# A helical minibinder against the HD domain of ribonuclease Y

A phenylalanine stands out from a helix near the end of the HD domain of *Chloroflexus aurantiacus* ribonuclease Y. Its ring lies among aliphatic side chains, between a second helix and a loop bearing a tyrosine and several acidic residues. This was the site for a 64-residue, three-helix minibinder. Every structure here was predicted, and every statement about binding was inferred from those models without any measurement.

Target sequence: VLQHSLECALLAAHMAAELGANVNIAKTAALLHDIGKAVDHEVQGPHALIGAEIARRLGRSAAIVHAIAAHHYDEEPQTVEAFLVIAADAISGA

Starting binder: SESIWERLFKLIAKILLNKPIEVVEKVYKKYKKIFKKMGLKSEAVKEMKKIMEKEFKKVLKKKQ

This is the structural model for those sequences.
Amino acid sequence: VLQHSLECALLAAHMAAELGANVNIAKTAALLHDIGKAVDHEVQGPHALIGAEIARRLGRSAAIVHAIAAHHYDEEPQTVEAFLVIAADAISGA
Amino acid sequence: SESIWERLFKLIAKILLNKPIEVVEKVYKKYKKIFKKMGLKSEAVKEMKKIMEKEFKKVLKKKQ
């Protein structure tokens, strides 16, 4: 549901602001982290990688694309923002 | 001074103090899986894992 993605984005933004990390990257990646689920029933594969490719094709920055790809371990998280999305997703989904 | 990674894991742990133990375990399991996949290839990754484990174990002890 859209509400989970919004809650995830707000939590990720809050954490990024507290850390002095990139708020826009964390917020946007968290908001979009599950867009790959829109095609899960039609395409086999990890939704994180599918969503990252969709974000890349829509012109989102490499940092945002990475955080989406990494949130389900399909790409090794390399940035603070990627770790924040993982935490925000788990916390918001509970 | 404190690394960004130490600040990250301390902040997440602080937030998790207000969450049910099930949520804490969910986040911890996800981070453990990440470090398992990354391996212990560099001193930076080893330090990140050490800090993560320290902060999460503190939270879990407080909730027991």

That phenylalanine, the target's Phe83, was surrounded at the start by the binder's Trp5, Leu8, Phe9, Tyr31, Ile34, Phe35 and Met48. The binder's first helix also lay across the target's Met15, Glu18 and Leu19, while its second ran from the target's Ile91 to the loop carrying Tyr73. Each design was made from, and compared with, the best one so far, called the template. Mutations always refer to the binder.

## The Tyr73 loop and the Ile91 end

The first design combined V23I and M38F, and predicted binding improved. Met38 had reached only the target's Glu76, whereas Phe38 lay against Tyr73, Glu75, Glu76 and Pro77. A broad ring plausibly suits this loop, since even glutamates offer nonpolar stems. At the other end of helix 2, Ile23 stayed on the target's Ile91, as the valine had. Both mutations entered the template.

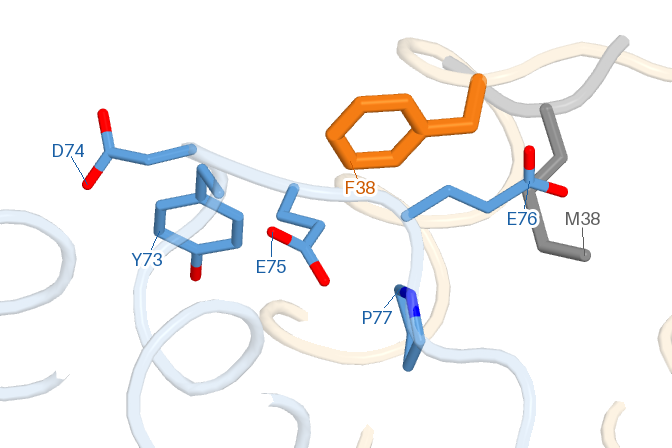
M38F beside the target loop from Tyr73 to Pro77, with the old side chain gray, the new one orange and target residues blue. Dashes in these pictures mark polar contacts in a single prediction; the description keeps to bonds found in a majority of the models.

With K19Y and E47R, computed binding went up again. In the binder's loop, Tyr19 took over the lysine's contact with the target's Ile91, perhaps covering that greasy side chain better. Position 47, in helix 3, had no lasting contact before or after. Helix 1 also picked up contacts with the target's Leu19, Val80 and Leu84. The pair was carried forward.

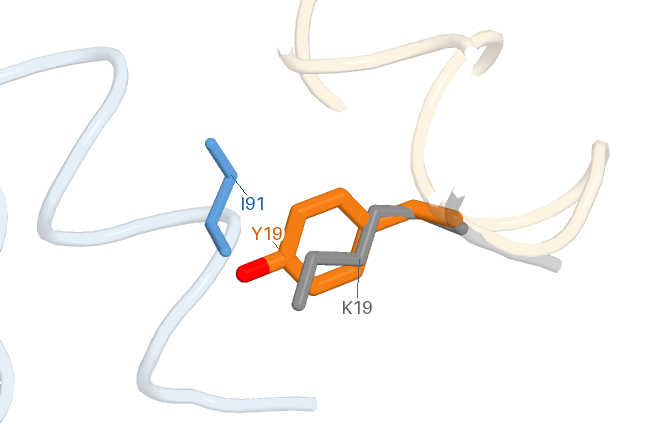
K19Y next to the target's Ile91.

W5E, I23V and F38M together scored far below the template. Trp5 had covered the target's Thr79, Val80 and Phe83; glutamate, a poor partner for that largely nonpolar patch, made no stable contact. Met38 fell back to Glu76 alone, while Val23 retained the target's Ile91 and Ala94. Losing both aromatic rings was the likely problem.

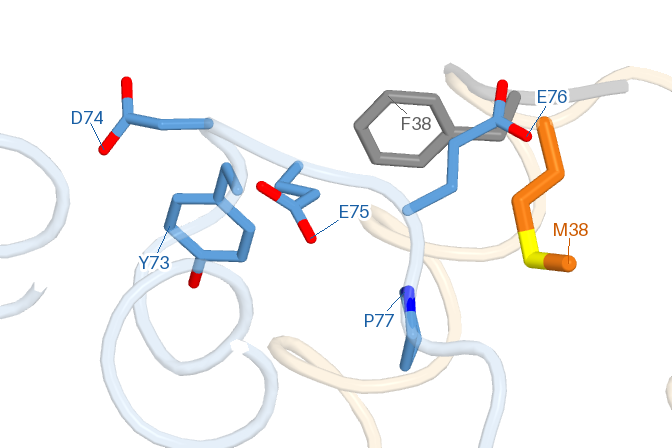
F38M against target residues Tyr73 to Pro77.

## Helix 1 and its neighbors

The next design carried L11M and L16I and gave a large predicted loss. Met11 still touched the target's Met15, Glu18 and Leu19, and Ile16 still met Ile91. Elsewhere, the binder's Val27 came off the target's Ala87, and its Phe35 off Phe83. The altered shapes may have shifted the packing, but the local contacts did not explain the result.

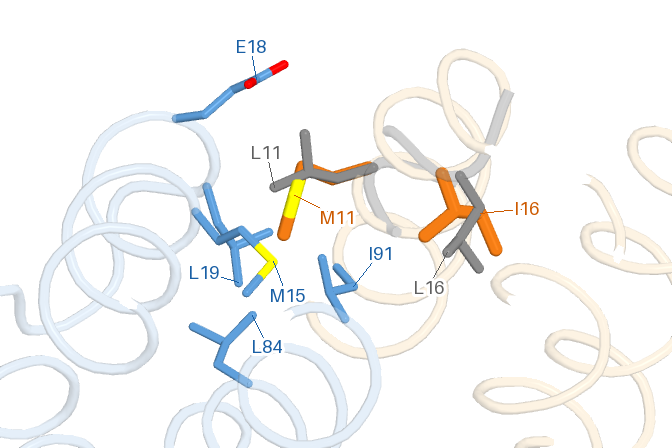
L11M and L16I with the target's Met15, Glu18, Leu19, Leu84 and Ile91.

For R7V, V27F and I34V, predicted binding was sharply reduced, and the binder could not be placed reliably. In the template, Arg7 hydrogen-bonded to the backbone of the target's Leu19, Val27 sat against Ala87, and Ile34 touched Tyr73, Pro77 and Ile86. Valine cannot make the arginine's bond, and a ring at 27 may have been too bulky, although there was no trustworthy complex to check.

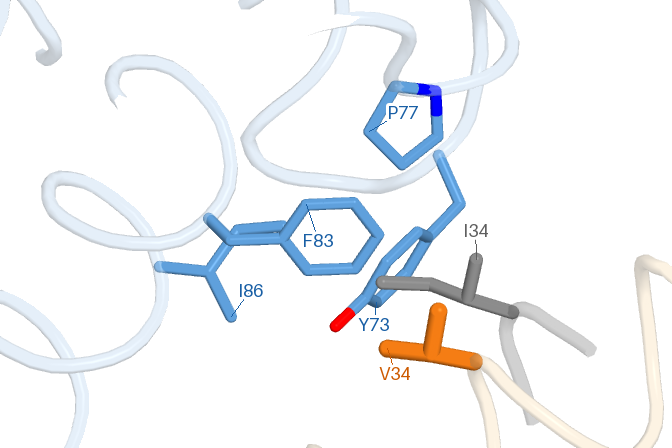
I34V among the target's Tyr73, Pro77, Phe83 and Ile86.

R7M with K37W was far inferior by the score. Met7 still rested on the target's Leu19 but had no donor for its backbone. Lys37 had been hydrogen-bonded to the backbone of the target's Tyr73, and Trp37 found no consistent contact. At these edges, polar bonds seemed to be worth more than added hydrophobic bulk.

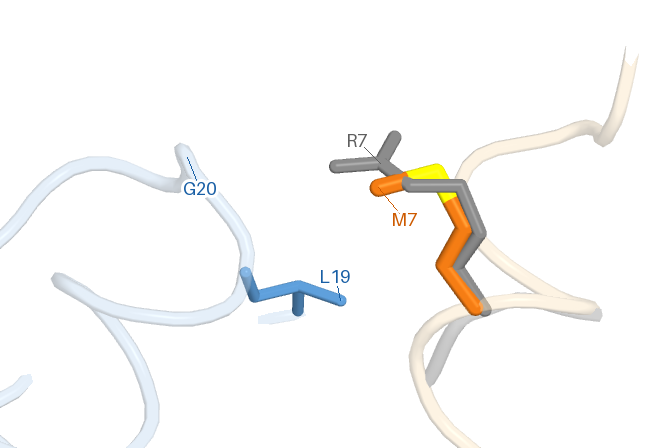
R7M near the target's Leu19 and Gly20.

W5F, I15V and L60F came next and produced a predicted gain. Phe5 covered the target's Thr79, Val80 and Phe83 just as tryptophan had, and Val15 kept the isoleucine's contact with the target's Met15. Position 60, in helix 3, stayed clear of the interface. The smaller side chains may have fitted more easily, or Phe60 may have helped the fold; the contacts offered no clear reason. All three joined the template.

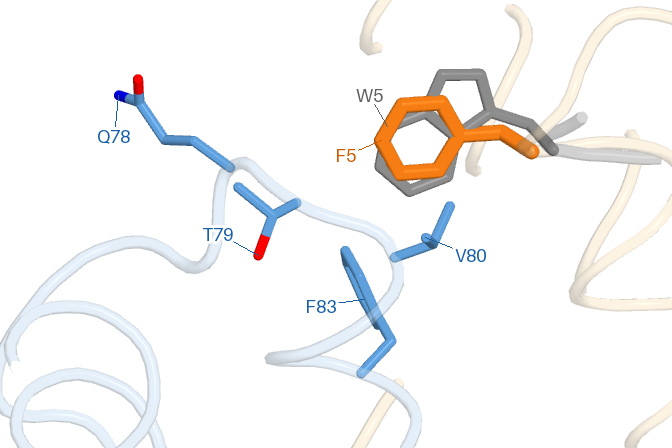
W5F beside the target's Gln78, Thr79, Val80 and Phe83.

## Around Phe83

Computed binding went down steeply with Y31I and G39Y. Tyr31, in helix 2, had lain against the target's Phe83 and Ile86 while hydrogen-bonding to the Phe83 backbone. The shorter, nonpolar isoleucine did neither. Position 39 made no lasting target contact either way, though replacing a loop glycine could also have strained the binder.

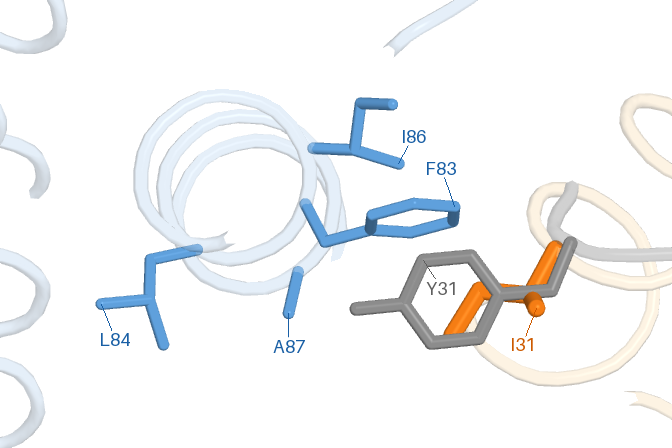
Y31I facing the target's Phe83, Leu84, Ile86 and Ala87.

A design with L8I and K26R scored well below the template. Leu8 had nestled among the target's Leu19, Val80, Phe83 and Leu84, but isoleucine, which branches closer to the backbone, reached only Val80. Its neighbors Ile4 and Phe5 lost contacts too. Arg26 traded the lysine's packing on the target's Ala90 for hydrogen bonds to the backbone of Ala90 and Ile91, apparently too little to offset a loosened helix 1.

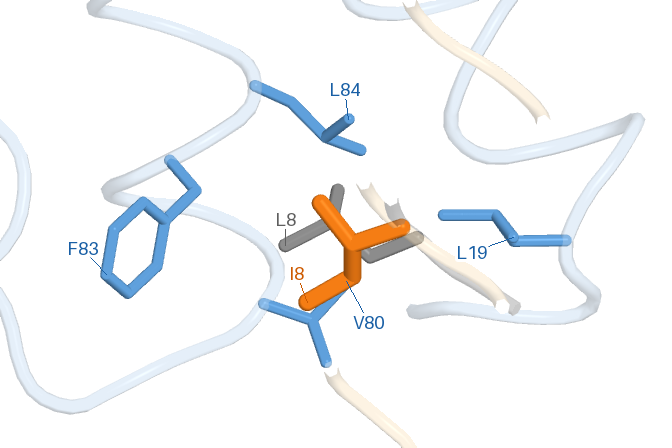
L8I amid the target's Leu19, Val80, Phe83 and Leu84.

Pairing L11N with I34V greatly reduced predicted binding. Asn11 kept the target's Leu19 but gave up Met15 and Glu18, as might be expected of a short amide replacing a hydrophobic side chain. Val34 preserved the isoleucine's contacts with the target's Tyr73 and Pro77 and added Phe83. The visible damage was thus in helix 1, though the valine could not be cleared.

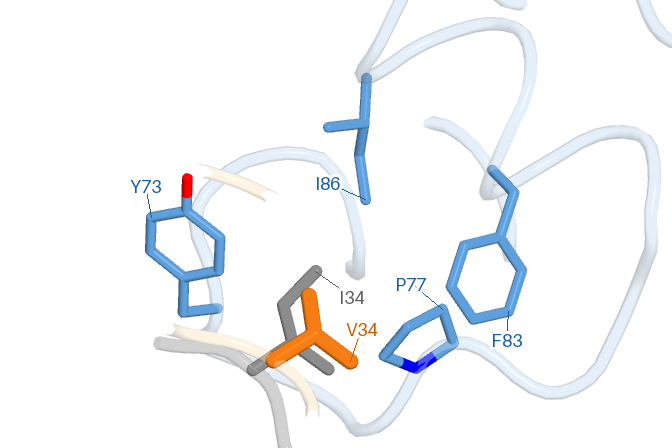
I34V with the target's Tyr73, Pro77, Phe83 and Ile86.

I4A and Y31F brought a large predicted loss. Ile4 had spanned the target's Leu19 and Val80, whereas alanine only grazed Val80. Phe31 stayed on the target's Phe83 and Ile86 and reached Ala87, but without a hydroxyl it lost the backbone hydrogen bond. That bond had now disappeared in both substitutions at 31, suggesting a role for it, although each came with another mutation.

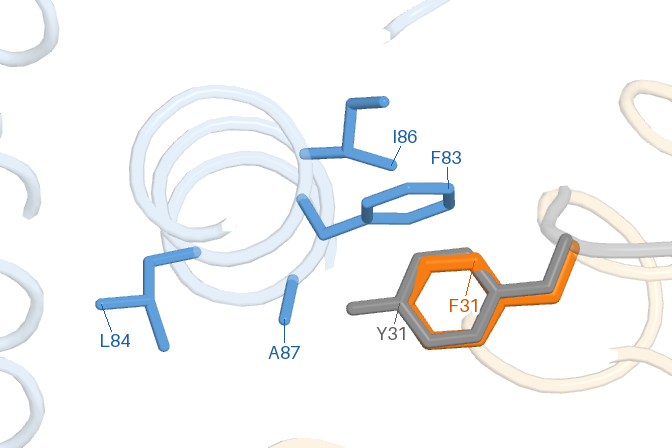
Y31F alongside the target's Phe83, Leu84, Ile86 and Ala87.

## The flanks of the site

I23V and F38M were then tried without a change at position 5, and the design was much inferior by the score. Val23 touched the target's Ile91 and Ala94 just as isoleucine had, while Met38 held Glu76 but let go of Tyr73 and Glu75. This reversal supported the value of the original pair of mutations, with the contacts pointing toward the ring at 38.

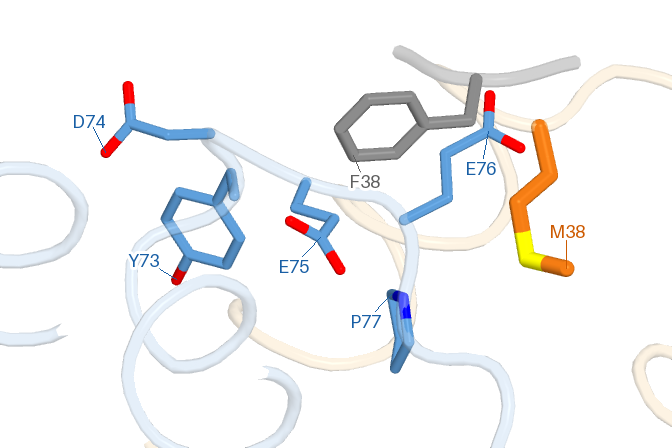
F38M at the target loop spanning Tyr73 to Pro77.

With L11Y and L16Y, computed binding fell a long way, and no dependable binding mode emerged. Leu11 had fitted against the target's Met15, Glu18 and Leu19, and Leu16 against Ile91. Tyrosines may simply have been too large and polar for these places on helix 1.

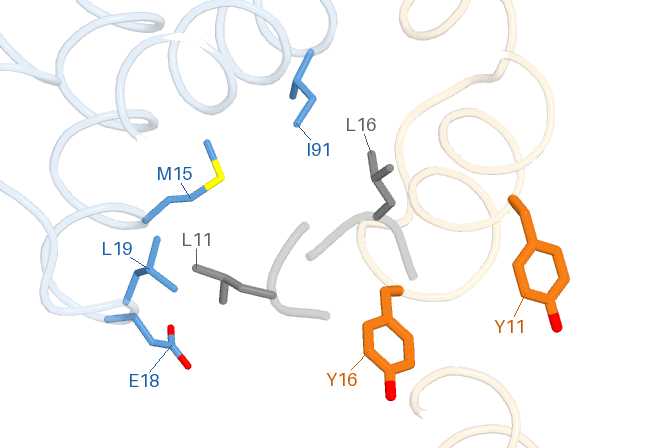
L11Y and L16Y laid onto the template's pose, with the target's Met15, Glu18, Leu19 and Ile91.

The combination of F35H and V45T reduced predicted binding. Neither position, in helices 2 and 3 respectively, held a steady target contact before or after, so the interface gave no direct explanation. Both mutations added polarity, which may have disturbed the binder's own packing behind the contact face.

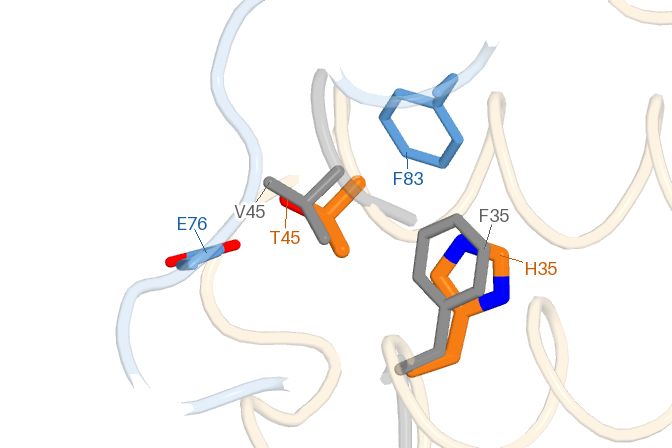
F35H and V45T shown with the target's Glu76 and Phe83.

K26M, V27D and K30E, all in helix 2, scored far below the template and left the binder's position uncertain. Lys26 had leaned on the target's Ala90, Val27 on Ala87, and Lys30 on Tyr73, Ile86 and Ala90. Aspartate probably put a charge against a nonpolar surface, and exchanging lysines for a neutral and an acidic residue may have been unwelcome near the acidic loop.

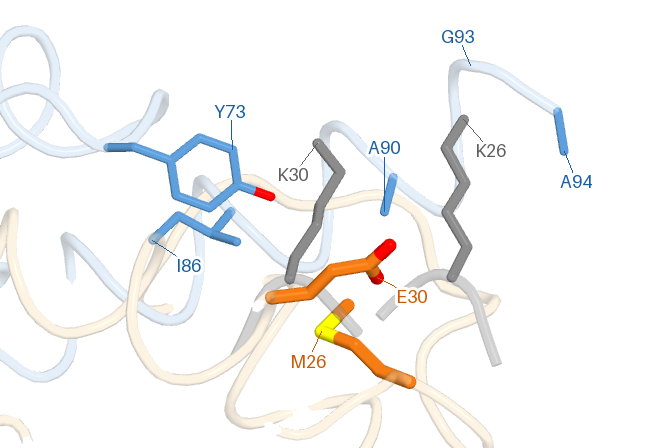
K26M and K30E laid onto the template's pose, with the target's Tyr73, Ile86, Ala90, Gly93 and Ala94.

## The Leu84 hollow and the Tyr73 face

For L8V with I12V, the predicted loss was large. Val8 retained the target's Leu19 and Val80 but no longer reached Phe83 or Leu84. Val12 settled on the target's Ala87, where isoleucine had only brushed Leu84 and Ala87. Shortening both side chains probably left the hydrophobic center underfilled.

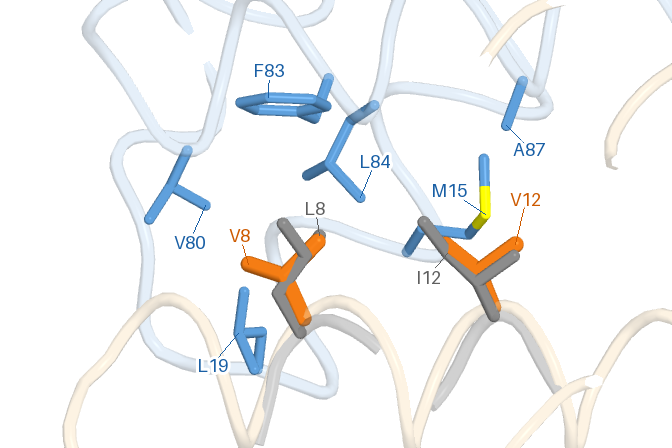
L8V and I12V with the target's Met15, Leu19, Val80, Phe83, Leu84 and Ala87.

I4F and L8F sent computed binding sharply down. Both rings lost the target's Leu19, although Phe4 kept Val80 and Phe8 kept Val80, Phe83 and Leu84. The binder's Phe5 also came off the target's Thr79, and its Phe9 off Phe83. The extra bulk may have pushed helix 1 out of its seat.

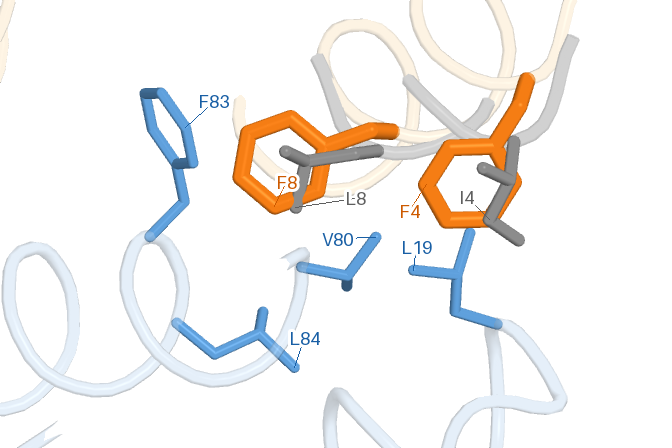
I4F and L8F against the target's Leu19, Val80, Phe83 and Leu84.

A design bearing K30P, I34V and F38E was far inferior by the score. Pro30 kept the target's Tyr73 and Ile86 but lost Ala90, and proline tends to disrupt a helix. Val34 held Pro77 but lost Tyr73. Glu38 replaced the ring's packing on the loop with a negative charge close to the target's Glu76. Any of these could have contributed.

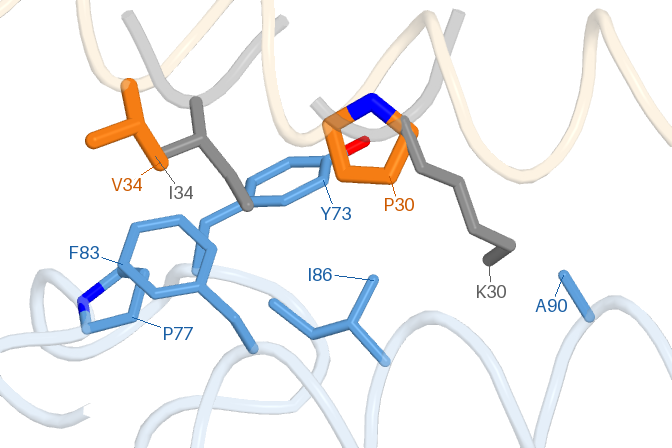
K30P and I34V with the target's Tyr73, Pro77, Phe83, Ile86 and Ala90.

F5W, L8F and K30H left predicted binding greatly reduced. Trp5 and Phe8 touched the same target residues as their predecessors. His30 gave up the target's Ala90 but kept Tyr73 and Ile86, adding a hydrogen bond to Tyr73. These contacts hardly accounted for the loss, though crowding from larger rings at 5 and 8 was one possibility.

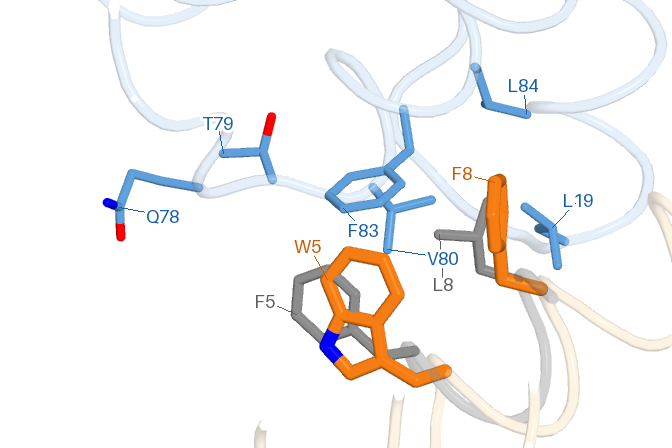
F5W and L8F beside the target's Leu19, Gln78, Thr79, Val80, Phe83 and Leu84.

## What the target wants

The best design carried W5F, I15V, K19Y, V23I, M38F, E47R and L60F. It scored far above the starting binder, and its interface was predicted with confidence.

Final binder: SESIFERLFKLIAKVLLNYPIEIVEKVYKKYKKIFKKFGLKSEAVKRMKKIMEKEFKKVFKKKQ

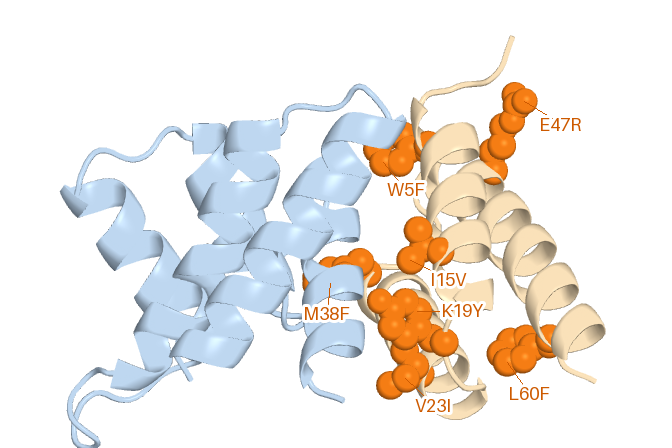
The final complex, with the target pale blue, the binder pale orange and the side chains that differ from the start as orange spheres.

Because mutations came in groups, the preferences at individual positions remain inferences. The predictions favored a closely fitted hydrophobic center on helix 1: Leu8 among the target's Leu19, Val80, Phe83 and Leu84, with Ile4 and an aromatic ring at 5 beside it. Every design with isoleucine, valine or phenylalanine at 8 scored much lower. Leucine was also preferred at 11, facing the target's Met15, and at 16, facing Ile91, where the binder's Tyr19 and Ile23 added cover.

On helix 2, the models favored Tyr31, whose ring and hydroxyl both engaged the target's Phe83, a compact nonpolar Val27 against Ala87, and Ile34 and Phe38 along the Tyr73 loop. Long basic side chains suited the rim: Arg7 and Lys37 bonded to the target backbone, Lys14 paired with the target's Glu18, and Lys30 lay across Tyr73 and Ile86.

The predictions argued against acids at binder positions 5, 27, 30 and 38, proline within helix 2, polar replacements at 35 and 45, and trading backbone hydrogen bonds for hydrophobic bulk. Along helix 1, they favored side chains that matched the hollows, and disfavored crowding positions 4, 8, 11 and 16 with aromatic rings.